Our target was a CoA-binding domain-containing protein: MTFINPSNEEIYSILEKAKRIAVVGLSNKPERTSYHVSQVMQSAGYEIIPVNPVLAGQKILGETVYATLQEVPGQIDIVDIFRRSEFLLDIAKEFNKIDADVFWAQLGIEDEETATYLKEHGHQVIMNRCIKIEYGKMNEVK

The starting antibody Fv, numbered sequentially along each chain, was: VH: QVQLQESGPGLVKPSETLSLTCTVSGFSISKYAWHWVRQAPGKGLEWLGVIYQDGVTLYNTPFTSRLTISVDTSKNQFSLKLSSVTAADTAVYYCARAHFDYLDHWGQGTLVTVSS VL: EIVLTQSPDFQSVTPKEKVTITCRASQSVVSDIHWYQQKPDQSPKLLIKHASTLHSGIPSRFSGSGSGTDFTLTINSLEAEDAATYYCQQTFSLPYTFGQGTKLEIK

The predicted pose of the binder on its target:
């Protein structure tokens, strides 16, 4: 079976309602895509919560870095993933253990087994889409 | 190596449709985003629009009624159609690739002259 | 739409000098500014992405800085082949826009 993303209207609704975005694989290097995209989302008013085991305890974009999703306090609206596709299933299993609404894998990141797993557990899944680009497209829709 | 090549008529009559094709080699057109940019003689760069991998197109405001960008994945090509052209549409037209937002590969450009 | 204003429009420069070109955005673009070089009769070439990141294969004499609204492209020791028109581009907000360009000529 082939995974199909939610409609553009559904994606925009997710972005309009979201406030807290946990970013898995957020780099502390300003030249990395994960940093640039997260910085833009932060400037748009979203709370960015970095999750990176290697960088835990540091600050990225002025925010404390957590080692795992489970350590993030409170409900998460979007889990935004900048890790290679081979890691998605393991991240999805962690996602299923926390209070989080949307699993969002960035542009170039997708896995059919992961999508099946998450949908079978009743989760909303977006893959192979850049959150910055979708935010920009939402602002242009009338 | 990624290469982009524009092709199409160099001369178009006023009120007709300007039609260009960009052929992509060394990379799948079903990935990334694909842009058109133009440059009138002696002028700066003007962004025209983009087609994303999900088929969504977005156009610069002055072109929303005249511009169509489309993709043909079987030929690894994307195209531009600009209707109702005038002399103001005389320009060099570039196709370009973007991974996210910056244009990391450009075609060599093709001059299109709008003249009777 | 976000307007990018470059300064200067034109500059005549001597080889080996340091050259600075500025780009000012009409509103914050965070760091979503890219710099392109266009030599006569050629297509643009990406130099700097995301304000300060040197693109692969670009000489280290090129550098970029800035965030928010004020951005700078620097050529530390100008070479004769750097005679070109330079453009900044913002990709923070659609529609994407370019600055009007800065033409560098060699004395």
């Amino acid at each position: 079976m082939t995974f199909i993303n939610p409609s553009n209207e559904e994606i925009y609704s997710i972005l309009e309602k979201a406030k807290r975005i946990a970013v898995v694989g957020l780099s502390n290097k300003p030249e990395r895509t994960s940093y640039h995209v997260s910085q833009v989302m932060q400037s748009a008013g979203y709370e960015i919560i970095p999750v990176n085991p290697v960088l835990a305890g540091q600050k990225i974009l002025g925010e404390t870095v957590y080692a795992t999703l489970q350590e993030v306090p409170g409900q998460i609206d979007i889990v935004d993933i900048f890790r290679r596709s081979e890691f998605l299933l393991d991240i999805a299993k962690e996602f299923n253990k926390i209070d989080a609404d949307v699993f969002w894998a960035q542009l170039g990141i997708e896995d059919e087994e992961t999508a099946t797993y998450l949908k079978e557990h009743g989760h909303q899944v977006i893959m192979n889409r850049c959150i910055k680009i979708e935010y920009g497209k939402m602002n242009e829709v009338k | 190596q990624v290469q982009l090549q524009e092709s199409g008529p160099g001369l178009v009559k006023p009120s007709e449709t300007l039609s260009l094709t960009c052929t992509v080699s060394g990379f799948s057109i079903s990935k990334y985003a694909w842009h058109w940019v133009r440059q009138a003689p002696g002028k700066g760069l003007e962004w025209l629009g983009v087609i994303y991998q999900d088929g969504v197109t977005l156009y610069n405001t002055p072109f929303t009624s005249r511009l169509t960008i489309s993709v043909d994945t079987s030929k690894n090509q994307f195209s531009l159609k600009l209707s109702s052209v005038t002399a103001a549409d005389t320009a060099v037209y570039y196709c370009a690739r973007a991974h996210f937002d910056y244009l990391d590969h450009w075609g060599q450009g093709t001059l299109v002259t709008v003249s009777s | 739409e976000i307007v990018l204003t470059q300064s200067p429009d034109f500059q005549s420069v001597t080889p080996k000098e340091k050259v600075t070109i500025t780009c000012r955005a009409s509103q914050s673009v965070v760091s979503d500014i890219h710099w392109y070089q266009q030599k006569p009769d050629q297509s643009p070439k990406l130099l700097i992405k995301h304000a300060s990141t040197l693109h692969s294969g670009i000489p280290s004499r090129f550098s970029g800085s800035g965030s928010g609204t004020d951005f700078t492209l620097t050529i530390n020791s100008l070479e004769a082949e750097d005679a070109a028109t330079y453009y900044c581009q913002q990709t923070f907000s659609l529609p994407y826009t370019f600055g009007q360009g800065t033409k560098l000529e060699i004395k």

Every structure and outcome here was computed, so the rankings reflect predictions rather than measured affinities.

The first candidate carried heavy-chain F100L in CDR-H3, where Phe100 had rested against the target's Thr33, Leu107 and Cys130. Predicted affinity went up sharply, and the swap was kept. Leu100 held only the Cys130 contact, while heavy-chain Leu58 reached target Glu140 and light-chain Thr91 lost a backbone hydrogen bond to target Lys132. The contacts alone did not explain the gain; perhaps the smaller side chain let the antibody sit better.

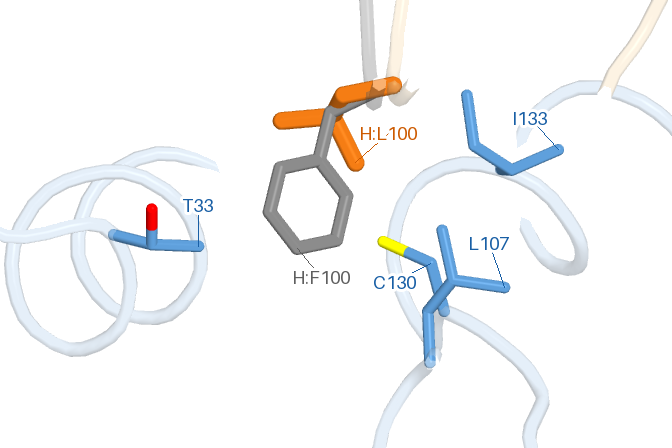
Heavy-chain F100L, with the old side chain gray, the new one orange, and target Thr33, Leu107, Cys130 and Ile133 blue. Only one of the repeated predictions is pictured each time, with dashes for its possible hydrogen bonds; the text goes by what most predictions agree on, which may be fewer bonds.

Next came heavy-chain D54K in CDR-H2. Asp54 had formed salt bridges with target Arg129 and Lys137, while also lying near the acidic Glu134. Predicted recognition was far poorer than in the best design so far, so Asp54 stayed. No reliable binding geometry emerged, but a lysine would presumably forfeit both bridges and repel their positive partners.

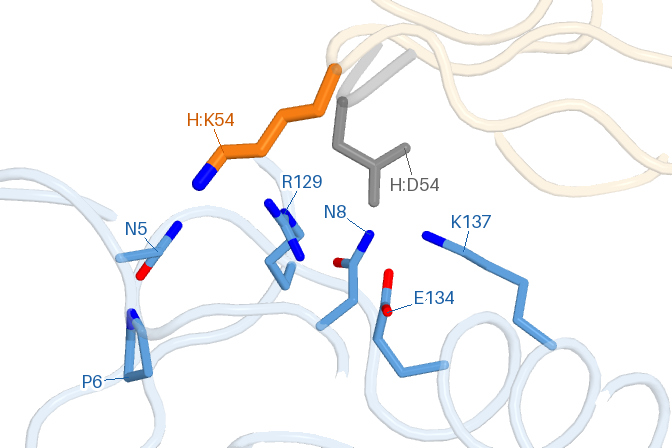
Heavy-chain D54K laid onto the earlier design's pose, near target Arg129, Glu134 and Lys137.

We then had two light-chain swaps, D32S in CDR-L1 and S93Q in CDR-L3. Asp32 had hydrogen-bonded to target His36 and formed a salt bridge with Lys132; Ser93 had no lasting partner. Edited this way, the antibody was expected to bind more strongly, and both swaps went forward. Ser32 hydrogen-bonded to both His36 and Lys132, and its neighbor Ser31 gained a bond to target Gln39. Gln93 stayed unengaged, which hinted at a better hydrogen-bond network in CDR-L1, although neither swap was tested alone.

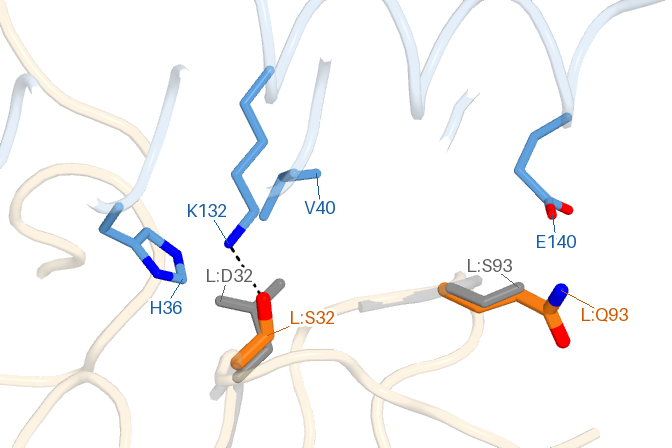
Light-chain D32S and S93Q, with target His36, Val40, Lys132 and Glu140.

Light-chain S31T added a methyl group to the serine that bonded to target His36 and Gln39. In the prediction, it seemed to bind about as strongly as the best design so far, and Ser31 remained. Thr31 preserved both bonds, though light-chain Ser32 lost its bond to His36. Either hydroxyl side chain apparently suited this target helix.

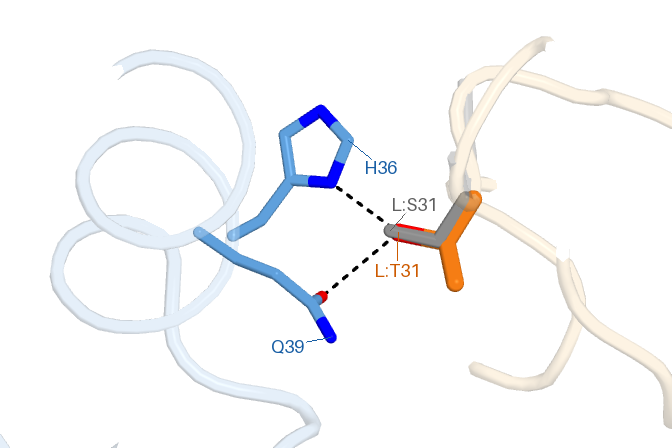
Light-chain S31T beside target His36 and Gln39.

Another candidate combined heavy-chain V56S and L100E with light-chain F92L. The old residues had packed against target Lys137, Cys130 and Val40, respectively. After these swaps, the antibody was predicted to bind much as before, so none was adopted. Ser56 only grazed target Asn8 and Lys137, Leu92 still met Val40, and Glu100 kept Cys130 while adding a salt bridge to target Lys132. Meanwhile, light-chain Ser32 lost its bond to that lysine. Gains and losses may have canceled.

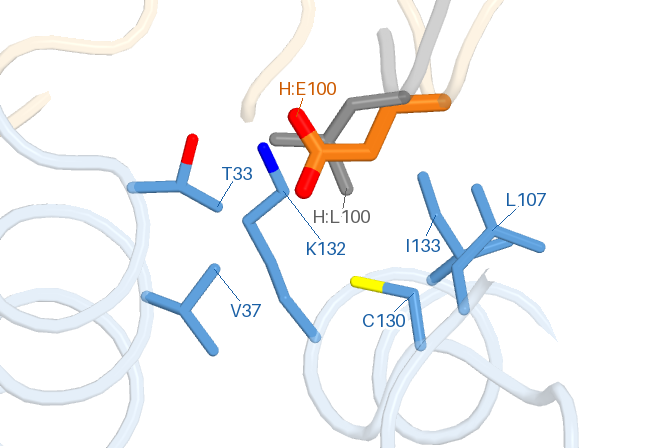
Heavy-chain L100E among target Leu107, Cys130, Lys132 and Ile133.

Then heavy-chain L100F came with light-chain S31G and S32T. Leu100 had touched target Cys130, while the serines had bonded to His36, Gln39 and Lys132 between them. The computed effect on binding was a reduction, and the candidate was dropped. Phe100 merely brushed target Leu107 and Ile133, Gly31 hardly reached His36, and Thr32 leaned on it without bonding. Light-chain Thr91 regained its bond to Lys132, but the lost serine bonds, the bulkier ring, or both probably outweighed that.

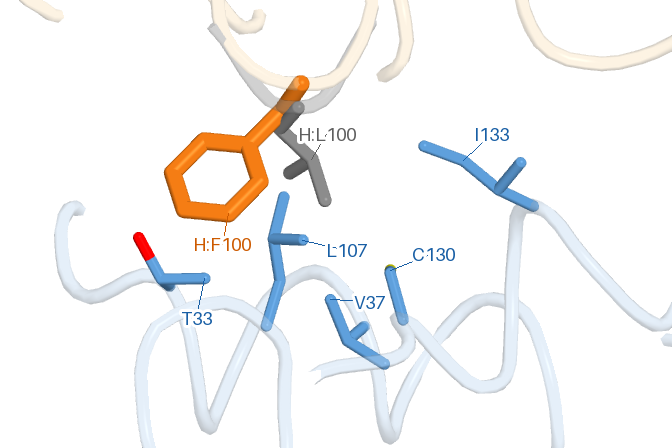
Heavy-chain L100F near target Leu107, Cys130 and Ile133.

Back in CDR-H2, heavy-chain L58S replaced the leucine lying against target Glu140. The modelled variant appeared to bind more strongly and became the best design so far. Ser58 hydrogen-bonded to Glu140, and a small hydroxyl group plausibly made a better partner for that carboxylate than a hydrocarbon had.

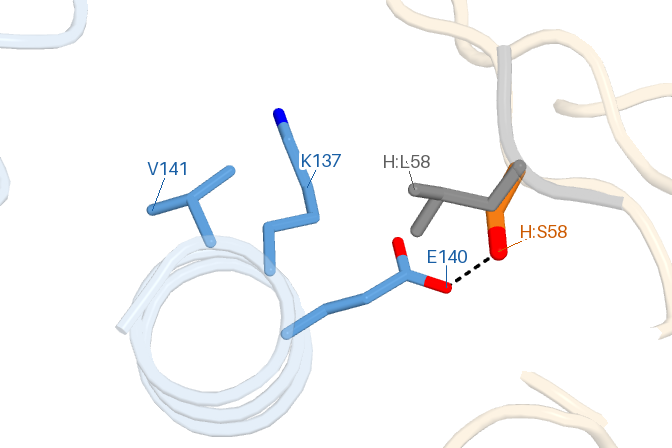
Heavy-chain L58S with target Lys137, Glu140 and Val141.

Heavy-chain S58N was then paired with light-chain T53N in CDR-L2. Ser58 had bonded to target Glu140, and Thr53 had rested on target Glu31. Predicted affinity went down steeply, and neither swap was kept. The antibody could not be placed with confidence. The longer amides may have fitted poorly, but neither could be blamed individually.

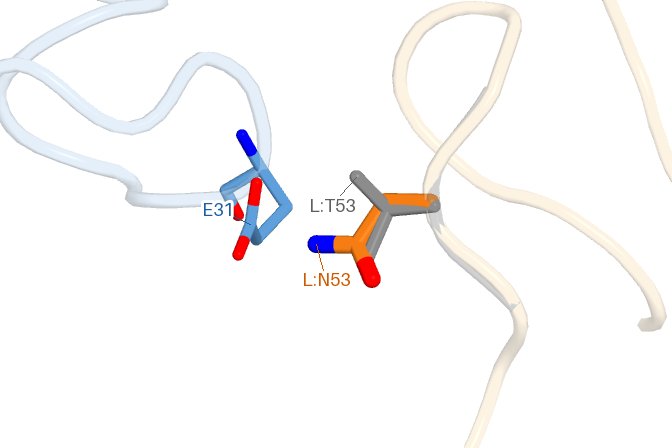
Light-chain T53N laid onto the earlier design's pose, beside target Glu31.

The following candidate carried heavy-chain S58K and light-chain S31Y, replacing the serine bonded to target Glu140 and the one bonded to His36 and Gln39. Computed recognition was much poorer than in the best design so far, so both serines stayed. There was no dependable structure to inspect. Lysine might in principle have paired with Glu140, but added bulk at either site could have prevented a close approach.

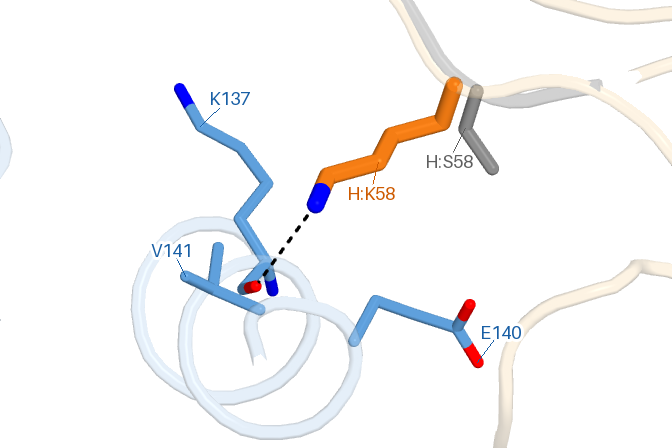
Heavy-chain S58K with target Lys137, Glu140 and Val141.

Next, heavy-chain L100F joined light-chain V30Y and H50N. Leu100 had contacted target Cys130, Val30 in CDR-L1 had met Gln39 and Val40, and His50 in CDR-L2 had lain against His36. So edited, the antibody was expected to bind far less strongly, and the set was discarded. It shifted on the target: Phe100 moved to Val40, Lys132, Tyr135 and Gly136, Tyr30 to Leu107 and Ile133, and Asn50 to Gly136. Light-chain Ser31 and Phe92 lost their holds on target His36 and Val40. Perhaps the original arrangement could not accommodate two added rings.

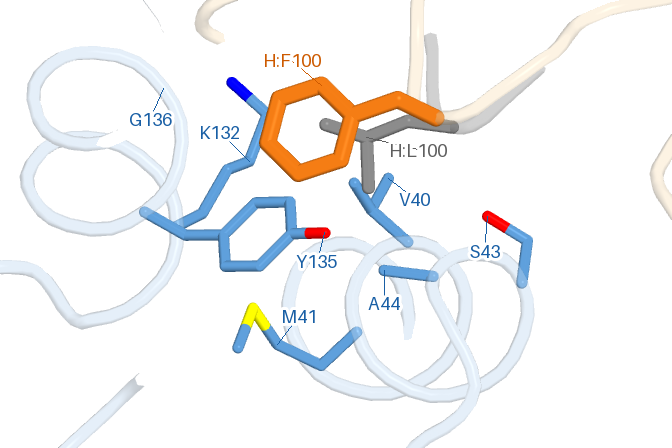
Heavy-chain L100F, with the old binder laid onto the new pose, near target Val40, Lys132, Tyr135 and Gly136.

Heavy-chain S58D put an acid in place of the serine bonded to target Glu140. The predicted effect, judged against the best design so far, was a large reduction in binding, and Ser58 was retained. Asp58 sat close to Glu140, likely repelling it. Heavy-chain Asp54 and Val56 both lost target Lys137, and new light-chain contacts evidently did not compensate.

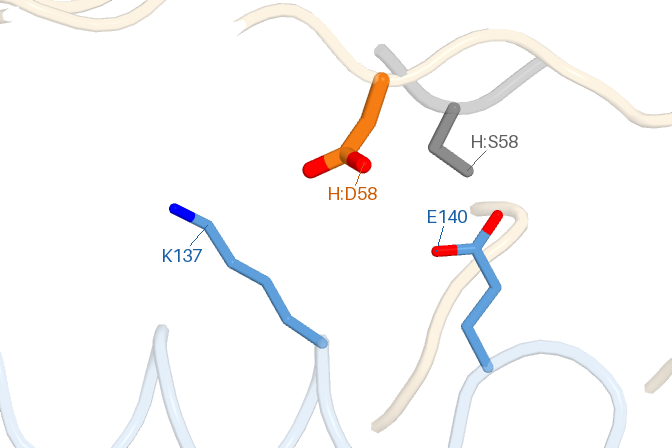
Heavy-chain S58D beside target Lys137 and Glu140.

Heavy-chain S58Y replaced that same Glu140 partner with a hydroxyl on an aromatic ring. As modelled, it seemed to bind far less strongly, and it was set aside. Tyr58 lay against target Lys137 and Glu140 and bonded to the backbone of Lys137 instead. The ring probably carried its hydroxyl too far to do serine's job.

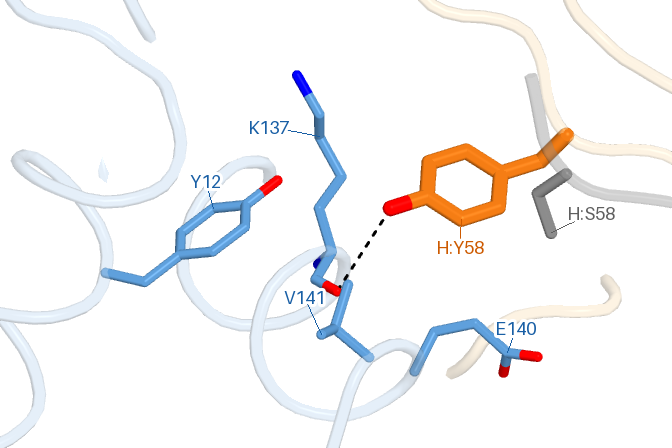
Heavy-chain S58Y among target Tyr12, Lys137, Glu140 and Val141.

Heavy-chain V56S and H99E then came with light-chain F92L. Val56 had touched target Lys137, Phe92 had touched Val40, and His99 in CDR-H3 had no consistent contact. After these swaps, the antibody was predicted to bind tighter, and all three went forward. Ser56 hydrogen-bonded to Lys137, Leu92 kept Val40, and Glu99 just grazed target Leu107. Heavy-chain Asp54 also gained a bond to target Asn8, and light-chain Leu94 reached Lys137. Richer contacts around that lysine may have helped. V56S and F92L had earlier belonged to a neutral combination on a different background, so no single swap earned the credit.

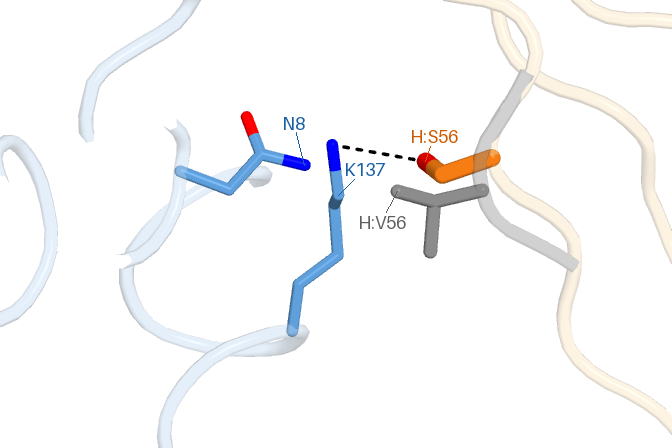
Heavy-chain V56S with target Asn8 and Lys137.

Heavy-chain S58A and L100P changed the residues that had bonded to target Glu140 and rested on Cys130. Predicted affinity went down, and neither was kept. Ala58 had no stable contact, Pro100 only skimmed target Leu107, Cys130 and Ile133, and light-chain Leu94 lost Lys137. The missing hydroxyl, a stiffened loop with looser packing, or both could have been responsible.

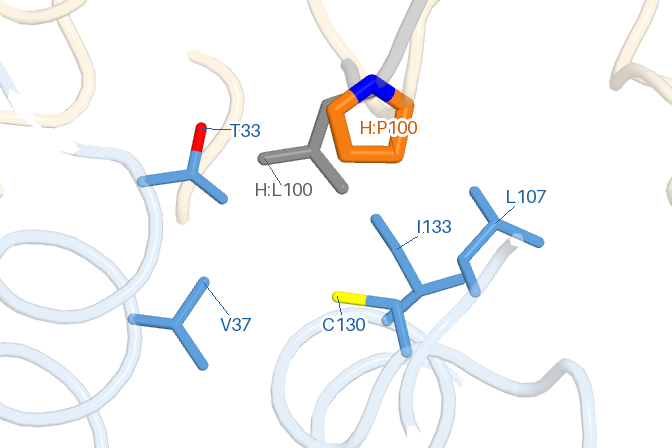
Heavy-chain L100P near target Leu107, Cys130 and Ile133.

The best design overall thus carried heavy-chain V56S, L58S, H99E and F100L with light-chain D32S, F92L and S93Q. Its interface was confidently modelled, and its predicted binding was far better than the start's. Its sequence was: VH: QVQLQESGPGLVKPSETLSLTCTVSGFSISKYAWHWVRQAPGKGLEWLGVIYQDGSTSYNTPFTSRLTISVDTSKNQFSLKLSSVTAADTAVYYCARAELDYLDHWGQGTLVTVSS VL: EIVLTQSPDFQSVTPKEKVTITCRASQSVVSSIHWYQQKPDQSPKLLIKHASTLHSGIPSRFSGSGSGTDFTLTINSLEAEDAATYYCQQTLQLPYTFGQGTKLEIK

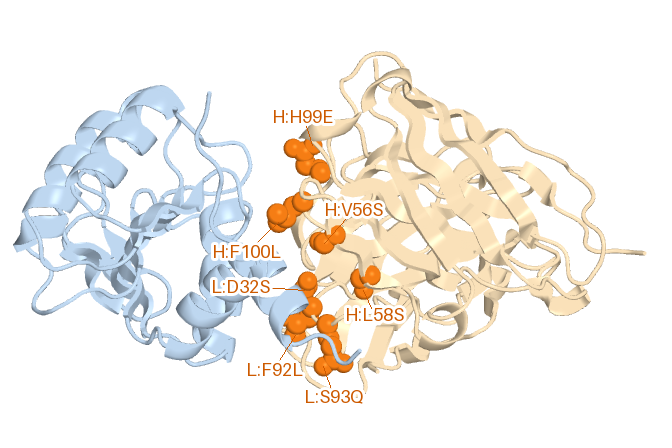
The whole final complex, with the target pale blue, the antibody pale orange, and side chains that differ from the start as orange spheres.

So what did this target want? In heavy-chain CDR-H2, the predictions favored an acid at 54 for target Arg129 and Lys137, and a small, neutral hydrogen-bond donor at 58 for Glu140. Tyr52 lay against target Ile133 and Lys137, with Ser56 bonding to that lysine. In CDR-H3, they favored leucine over phenylalanine at 100, against target Cys130, while Asp101 paired with Lys132.

On the light chain, the favored designs had small hydroxyl side chains at 31 and 32 for target His36, Gln39 and Lys132, and hydrophobic ones at 30 and 92 around Val40.

The clearest things the predictions disfavored were lysine at heavy-chain 54, an acid or a large ring at 58, and phenylalanine at 100. Proline at heavy-chain 100, glycine at light-chain 31 and tyrosine at light-chain 30 or 31 also looked risky, though each appeared only alongside other swaps.